Target, a bacterial four helix bundle protein: MVYKFEKLEVWQKALDYADRIHEVADVLPSHEKYGLRSQITRAANSVALNIAEGSTSQSDDEQARFLGMAIRSLVETIACLHLIKRREYLSDPESLRDAYRASRPLFAQLQAFRSSLTGSDDSSVKEEQGLYDAEGDVPF

Starting antibody Fv (each chain numbered sequentially, with residues prefixed H: or L: and target residues unprefixed): VH: QVQLQESGPGLVKPSQTLSLTCSFSGFSLSTPLMGVGWIRQPSGKGLEWLAHIRYNDNKFYNPSLKSRLTISKDTSKNQVSLKITSVTAADTAVYFCARILIQTRTLDSWGQGTLVTVSS VL: DIQMTQSTSSLSASVGDRVTITCRASQSIDALLNWYQQKPGKAVKLLIYWADNLESGVPSRFSGSGSGTDYTLTISSLQQEDFATYFCQQILTFYWTFGQGTKLEIK

Folding the sequences together gives this model.
């Protein structure tokens, strides 16, 4: 027997994403220990934790609310990736780009699951959720 | 363990209503995040999604066919039904039902299909 | 309405070949794409979901890749049982559409 959330595919993807974020965080300078390192790792972990908490919800609308919180935590990690890039902490920023690339399908999967619970028309997902199609480009 | 089976009339005359039933086992539509959908395949052609119904009774129809389609479920009997009104020869196809996992939006288990021929 | 195009309707190959089947969406679908295998007389089988995730029980010689509008299914070393028709499906919207199918035949 396993807990319900352990069978959720988006939870497993969130764990994989958090691993990528921790790899980025591990190479940040020591003066960021309580700054960007702490912030990005807490946000990455919160993606998985919100998915898990939402799996115990009494209603689809409540579970969708927790998925919304997971999406917001994911967006926070993306913003942190930009801050890390601008500070030029990594001599080879490929790990930042890899994390950014991994965030795109996870964002789409979380939005798709959230929309499935609410029954919303998914044709407007990009516009309502603030995601613009840039032909798959990484901005840094 | 998950099994789905379609049943239908085999032959239907033009302008009549086609009624299909999907009977399934190994899961229930009382379980959250489950659904059942209908897909058809005309001879020598591709797959066309028709409709699906979810555990919470939300229903989705192919927009090009929506005025002719009605999907419903009987959760206690593990059955999903589809009706297609005003059939023509273009509705001749193999009709499949399949389980939908709503989280992943996958058709992860399909029936074997049932042939329906629309002929005078 | 999102159109899915599999430009190759039929492909001939031999056992042991590496085979690539392509699928193009009329707009970006953010890797929300599934692949299915159809054989005559058998139930349709889910192979790949979310563009690159292998369904449980599917052999590791199958893989998926792609982003944006362009997606591929690859069979790394073709086996006798892999001769079938393969369909892609977009799942970005609830109004799902399939590609026309690519039939993989013995050369």
């Amino acid at each position: 027997m396993v807990y319900k959330f352990e069978k959720l595919e988006v939870w497993q993807k969130a764990l994989d994403y958090a691993d990528r974020i921790h790899e980025v965080a591990d190479v940040l300078p020591s003066h960021e220990k309580y700054g960007l390192r702490s912030q990005i790792t807490r946000a990455a972990n919160s993606v998985a934790l919100n998915i898990a908490e939402g799996s115990t919800s009494q209603s689809d609308d409540e579970q969708a609310r927790f998925l919304g919180m997971a999406i917001r935590s994911l967006v926070e990690t993306i913003a942190c990736l930009h801050l890390i890039k601008r500070r030029e902490y990594l001599s080879d920023p490929e790990s930042l780009r890899d994390a950014y690339r991994a965030s795109r399908p996870l964002f789409a999967q979380l939005q798709a699951f959230r929309s499935s619970l609410t029954g919303s028309d998914d044709s407007s997902v990009k516009e309502e959720q603030g995601l613009y199609d840039a032909e798959g480009d990484v901005p840094f | 363990q998950v099994q789905l089976q379609e049943s239908g009339p085999g032959l239907v005359k033009p302008s009549q209503t086609l009624s299909l039933t999907c009977s399934f086992s190994g899961f229930s539509l009382s379980t959250p995040l489950m659904g059942v959908g209908w897909i058809r395949q005309p001879s020598g052609k591709g797959l066309e999604w028709l409709a699906h119904i979810r555990y919470n009774d939300n229903k989705f129809y192919n927009p090009s066919l929506k005025s002719r389609l009605t999907i419903s479920k009987d959760t206690s009997k593990n059955q999903v039904s589809l009706k297609i009104t005003s059939v023509t020869a273009a509705d001749t196809a193999v009709y499949f039902c399949a389980r939908i996992l709503i989280q992943t939006r996958t058709l992860d288990s399909w029936g074997q299909g049932t042939l329906v021929t629309v002929s005078s | 309405d999102i159109q899915m195009t599999q430009s190759t309707s039929s492909l001939s190959a031999s056992v042991g070949d590496r085979v690539t089947i392509t699928c193009r969406a009329s707009q970006s679908i953010d890797a929300l794409l599934n692949w299915y295998q159809q054989k005559p007389g058998k139930a349709v089988k889910l192979l790949i979901y979310w563009a690159d995730n292998l369904e449980s029980g599917v052999p590791s010689r199958f893989s998926g890749s792609g982003s944006g509008t362009d997606y591929t299914l690859t069979i790394s070393s073709l086996q006798q049982e892999d001769f079938a028709t393969y369909f892609c499906q977009q799942i970005l919207t609830f109004y799902w559409t399939f590609g026309q199918g690519t039939k993989l035949e013995i050369k």

All structures and changes in binding described here came from computational prediction, and none was measured.

## Round 1: L:W50

Substituting W to F at position L:50, in CDR-L2, made the modelled interaction much weaker. In the parent, the tryptophan lay against E9, V10, K13 and Q109 on the target's helices. The variant could not be placed reliably on the target, but the smaller phenyl ring probably covered this patch less fully than the indole.

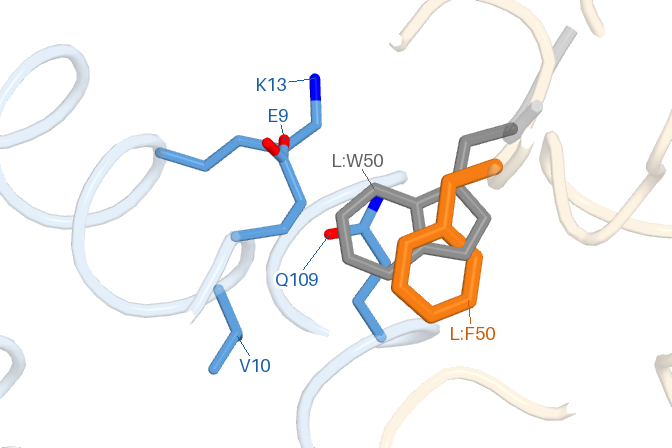
W to F at position L:50, with the old side chain in gray, the new one in orange, and target residues E9, V10, K13 and Q109 in blue. Dashes in these pictures mark polar contacts in a single prediction; the text follows the consensus of the predictions, so the two can differ.

## Round 2: H:Q103 and L:L32

With Q to K at position H:103 and L to F at position L:32, predicted affinity fell sharply. The CDR-H3 glutamine had rested against L8, E9 and F113 and hydrogen-bonded to the backbone of E9 and V10, while the CDR-L1 leucine met A108. No dependable binding geometry emerged. Lysine lacks the amide's paired donor and acceptor, and phenylalanine is bulkier than leucine, so either could have been responsible.

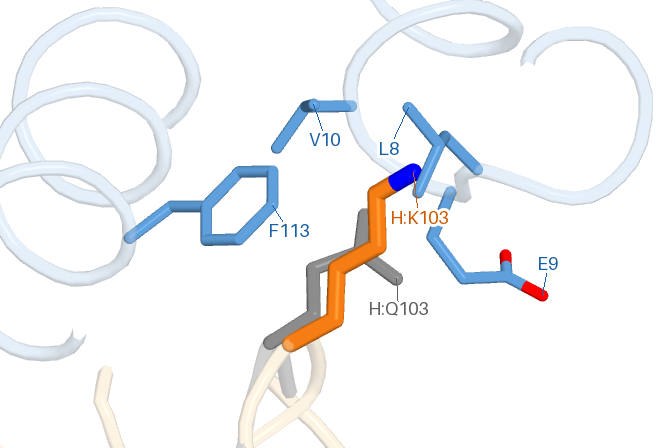
Q to K at position H:103, overlaid on the parent's pose beside target L8, E9, V10 and F113.

## Round 3: L:D30

The variant carrying D to G at position L:30 scored far below the parent. This CDR-L1 aspartate had formed salt bridges with R104 and K126. Glycine removes both the charge and the side chain and may also loosen the loop, although the modelled complex was too uncertain to distinguish these effects.

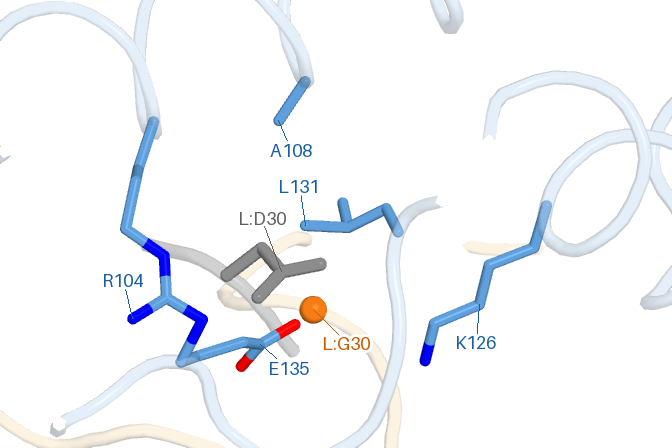
D to G at position L:30, with target R104, A108, K126, L131 and E135.

## Round 4: L:F94

Changing F to N at position L:94, in CDR-L3, was predicted to boost binding. The phenylalanine had lain against S116, G119 and D122, where a target helix gives way to a loop. Asparagine instead hydrogen-bonded to the backbone of S120, and its own backbone bonded to D122. A small polar residue apparently suited this stretch better than an aromatic ring, even though the backbone of L:S28 lost its bond to K126. This variant became the parent.

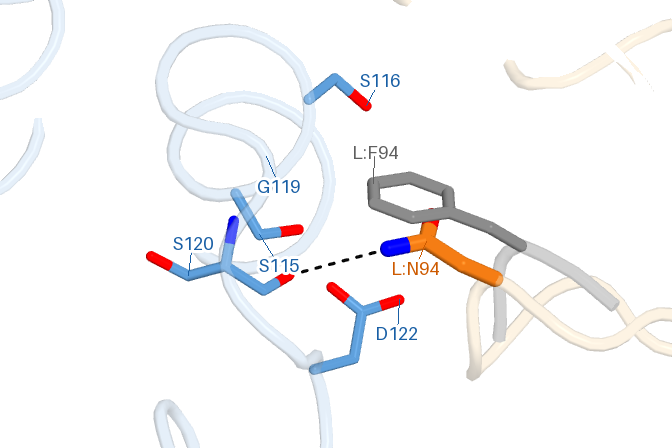
F to N at position L:94, with target S115, S116, G119, S120 and D122.

## Round 5: H:Q103

A single substitution, Q to V at position H:103, was predicted to destabilize the complex severely. The variant's placement was unresolved. Valine's short, branched side chain cannot reproduce the glutamine's hydrogen bonds to the backbone of E9 and V10, and it may also have fitted poorly among L8, E9 and F113.

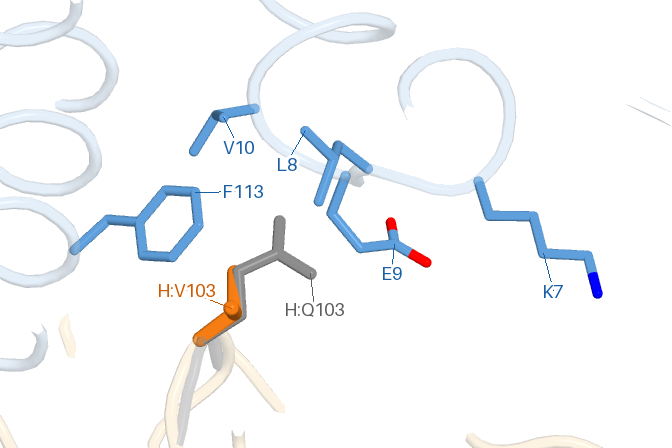
Q to V at position H:103, superimposed on the parent's pose near target K7, L8, E9, V10 and F113.

## Round 6: H:F60 and L:L32

When F to T at position H:60 was paired with L to F at position L:32, the modelled interaction became far weaker. H:F60, in CDR-H2, had only grazed G119, and L:L32 had contacted A108. The variant gave no trustworthy structure for comparison. Phenylalanine at L:32 had now accompanied two large losses, which would fit crowding near A108, but it was not tested alone.

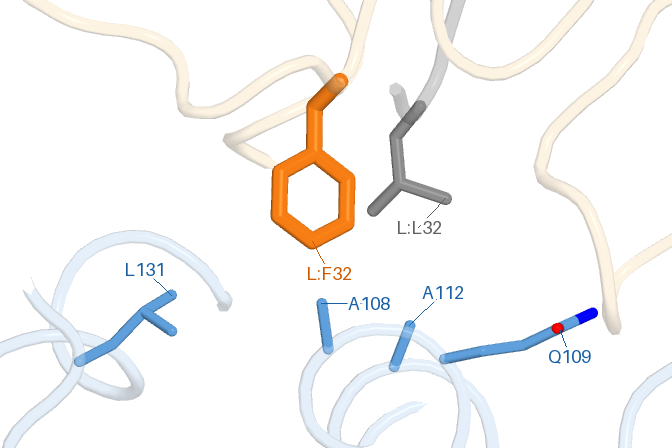
L to F at position L:32, with target A108, Q109, A112 and L131.

## Round 7: L:W50 and L:Y95

Together, W to M at position L:50 and Y to H at position L:95 were predicted to diminish binding greatly. The tryptophan had covered E9, K13 and Q109 in this parent, whereas the CDR-L3 tyrosine had scarcely reached D121. The new contacts could not be assigned. Given round 1, exchanging the broad indole for a flexible methionine was the likelier cause, though the histidine may have contributed.

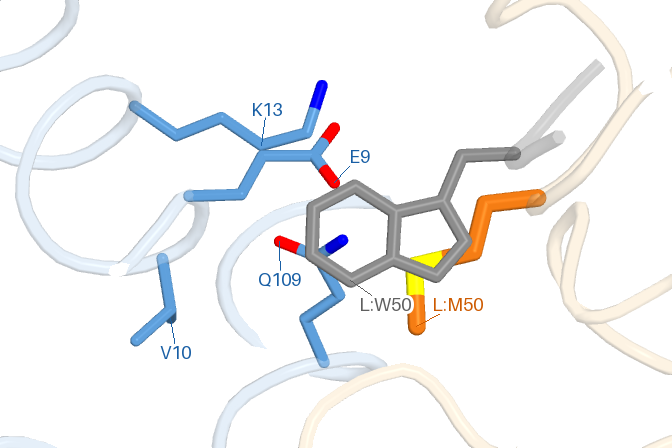
W to M at position L:50, with target E9, V10, K13 and Q109.

## Round 8: L:A31

After A to I at position L:31, in CDR-L1, predicted affinity fell. Alanine had made only marginal contact with P105, and isoleucine packed against that proline. The added hydrophobic contact therefore brought no net benefit, and the contacts alone did not explain the loss.

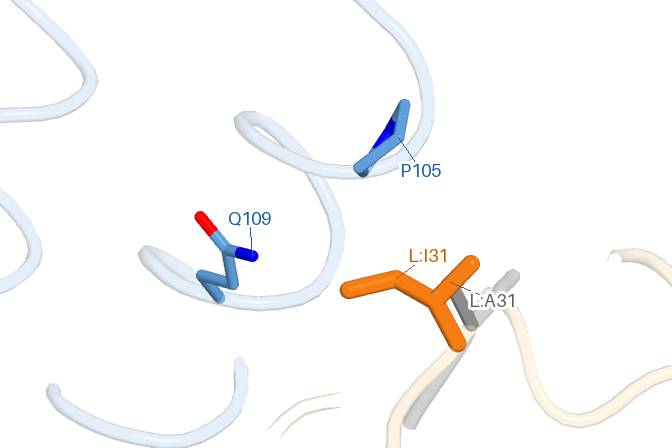
A to I at position L:31, with target P105 and Q109.

## Round 9: H:R54 and H:I102

Combining R to Y at position H:54 with I to V at position H:102 made the modelled interaction stronger. In CDR-H2, tyrosine lay against S116 as arginine had, while in CDR-H3 the shorter valine gave up most of the isoleucine's contact with that serine. H:N58 gained hydrogen bonds to the backbone of S116 and L117. Meanwhile, D122 lost both its salt bridge with H:R105 and its bond to the backbone of L:N94.

The pair may have let CDR-H2 settle against the end of the target helix, where backbone groups are available to polar partners. Neither substitution could be credited separately, and both were carried into the new parent.

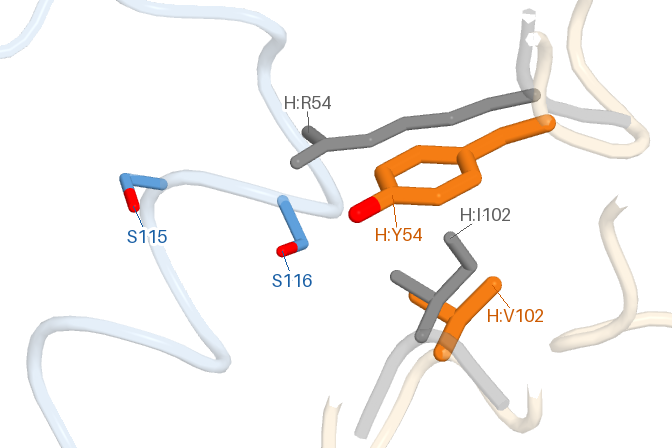
R to Y at position H:54 and I to V at position H:102, with target S115 and S116.

## Round 10: H:Q103 and L:D30

Introducing Q to D at position H:103 and D to H at position L:30 left predicted affinity about level. Aspartate at H:103 stayed against L8 and F113 but lost the contact with E9 and the bond to the V10 backbone. Histidine at L:30 traded the salt bridge with R104 for packing against A108.

Neither polar interaction was thus indispensable in this combination, although one substitution might have offset the other. Unlike the glycine in round 3, histidine still offered the target a side chain. The parent was retained.

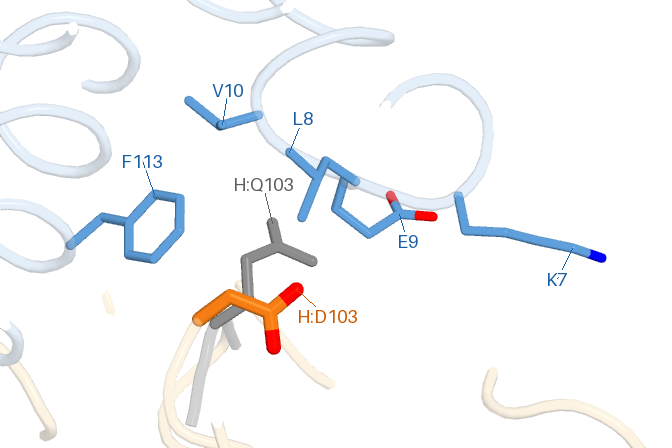
Q to D at position H:103, with target K7, L8, E9, V10 and F113.

## Round 11: L:N53

The variant with N to S at position L:53, in CDR-L2, scored about the same as the parent and was not kept. Asparagine had hydrogen-bonded to K13, which the shorter serine hardly reached. That bond seemed to contribute little, perhaps because water readily satisfies a flexible lysine.

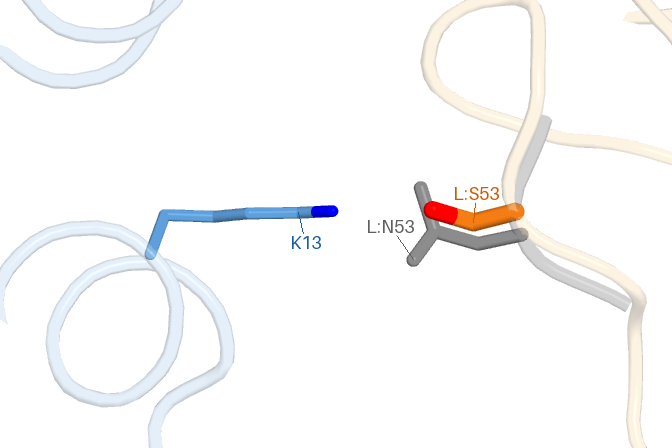
N to S at position L:53, with target K13.

## Round 12: H:Q103 and L:D52

Pairing Q to V at position H:103 with D to I at position L:52 caused a steep fall in predicted affinity. The glutamine had contacted L8, E9, F113 and the V10 backbone, while the CDR-L2 aspartate had no consistent partner on the target. The variant's orientation was uncertain. Valine alone had produced a large loss in round 5 and could account for this one, leaving the isoleucine's effect unknown.

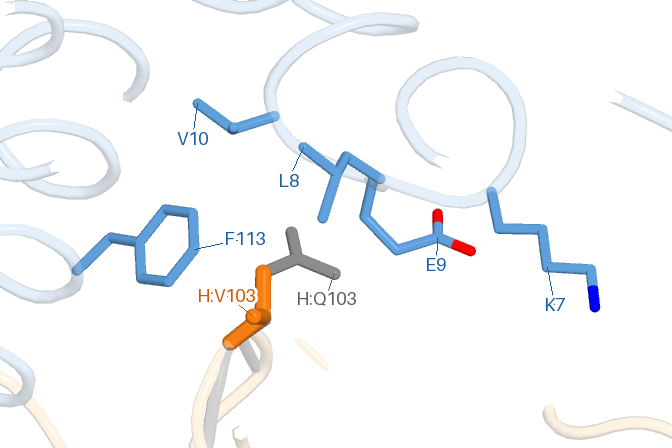
Q to V at position H:103, placed on the parent's pose with target K7, L8, E9, V10 and F113.

## Round 13: H:Q103 and L:W50

The substitutions Q to L at position H:103 and W to L at position L:50 were predicted to destabilize the complex greatly. The Fv shifted on the target. H:L103 met Q109 and F113 but no longer engaged L8, E9 or V10, and L:L50 maintained none of the tryptophan's contacts.

H:Y55 also parted from D60 and H:T104 from E9, while L:A31 picked up A134. Both replaced residues had held the region around E9 and V10, so changing them together plausibly released that anchor.

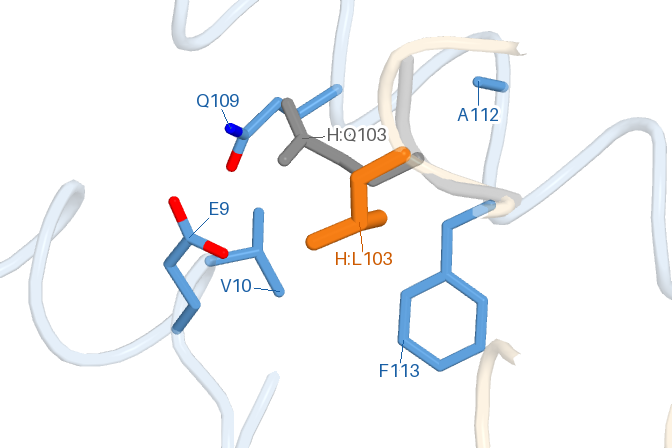
Q to L at position H:103, with the parent overlaid on the variant's pose beside target E9, V10, Q109, A112 and F113.

## Round 14: H:Y55 and H:R105

With Y to F at position H:55 and R to Y at position H:105, the design scored far below the parent. In CDR-H2, phenylalanine still touched D60 but lacked the hydroxyl to hydrogen-bond with it. In CDR-H3, tyrosine preserved the arginine's contacts with A112 and S116, lost its bond to S115 and added one to the F113 backbone.

Elsewhere, H:N56 gained a bond to the S116 backbone, H:V102 met F113 and L:D30 met P105. However, H:F60 left G119, and H:Q103 lost its hold on E9 and the V10 backbone. The missing hydroxyl, the lost positive charge or a disturbance of CDR-H3 could each have contributed.

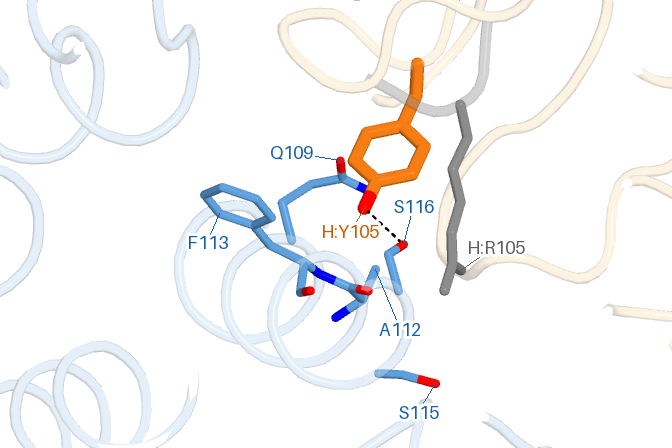
R to Y at position H:105, with target Q109, A112, F113, S115 and S116.

## Final design and target preferences

The best design was the round 9 variant, which scored far above the start and carried F to N at position L:94, R to Y at position H:54 and I to V at position H:102.

Final sequence: VH: QVQLQESGPGLVKPSQTLSLTCSFSGFSLSTPLMGVGWIRQPSGKGLEWLAHIYYNDNKFYNPSLKSRLTISKDTSKNQVSLKITSVTAADTAVYFCARILVQTRTLDSWGQGTLVTVSS VL: DIQMTQSTSSLSASVGDRVTITCRASQSIDALLNWYQQKPGKAVKLLIYWADNLESGVPSRFSGSGSGTDYTLTISSLQQEDFATYFCQQILTNYWTFGQGTKLEIK

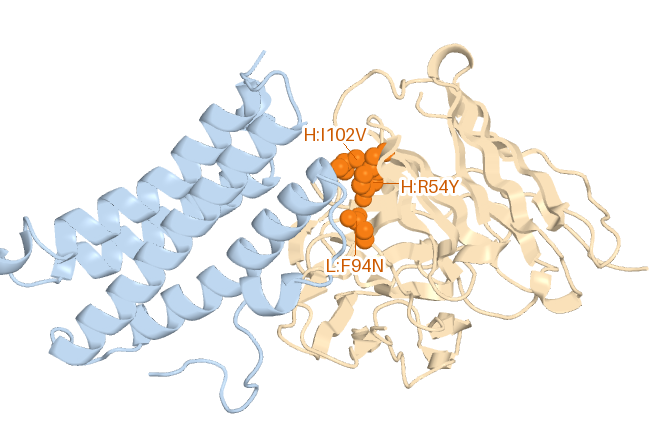
The whole final complex, with the target in pale blue, the Fv in pale orange and side chains that differ from the start as orange spheres.

Around E9 and V10, the predictions favored a broad aromatic side chain at L:50 and a polar one at H:103, supported by L:Y49 and H:T104. Every variant lacking L:W50 scored far lower. Glutamine suited H:103, and aspartate was tolerated alongside histidine at L:30. Valine was disfavored even alone, while lysine and leucine appeared only in unfavorable pairs.

From A112 into the following loop, the predictions favored hydrogen-bonding partners. H:R105, H:N56 and H:N58 engaged the target backbone, and H:Y55 and H:N56 also held D60. H:Y54 and H:V102 were preferred as a pair. Asparagine was preferred to phenylalanine at L:94, although its contacts did not persist in the final model. H:L33, H:F60 and L:L32 supplied hydrophobic packing, and L:D30 paired with R104.

L:53 accepted serine with little change. The predictions argued against glycine at L:30 and isoleucine at L:31, as well as phenylalanine at H:55 combined with tyrosine at H:105 and, less certainly, phenylalanine at L:32.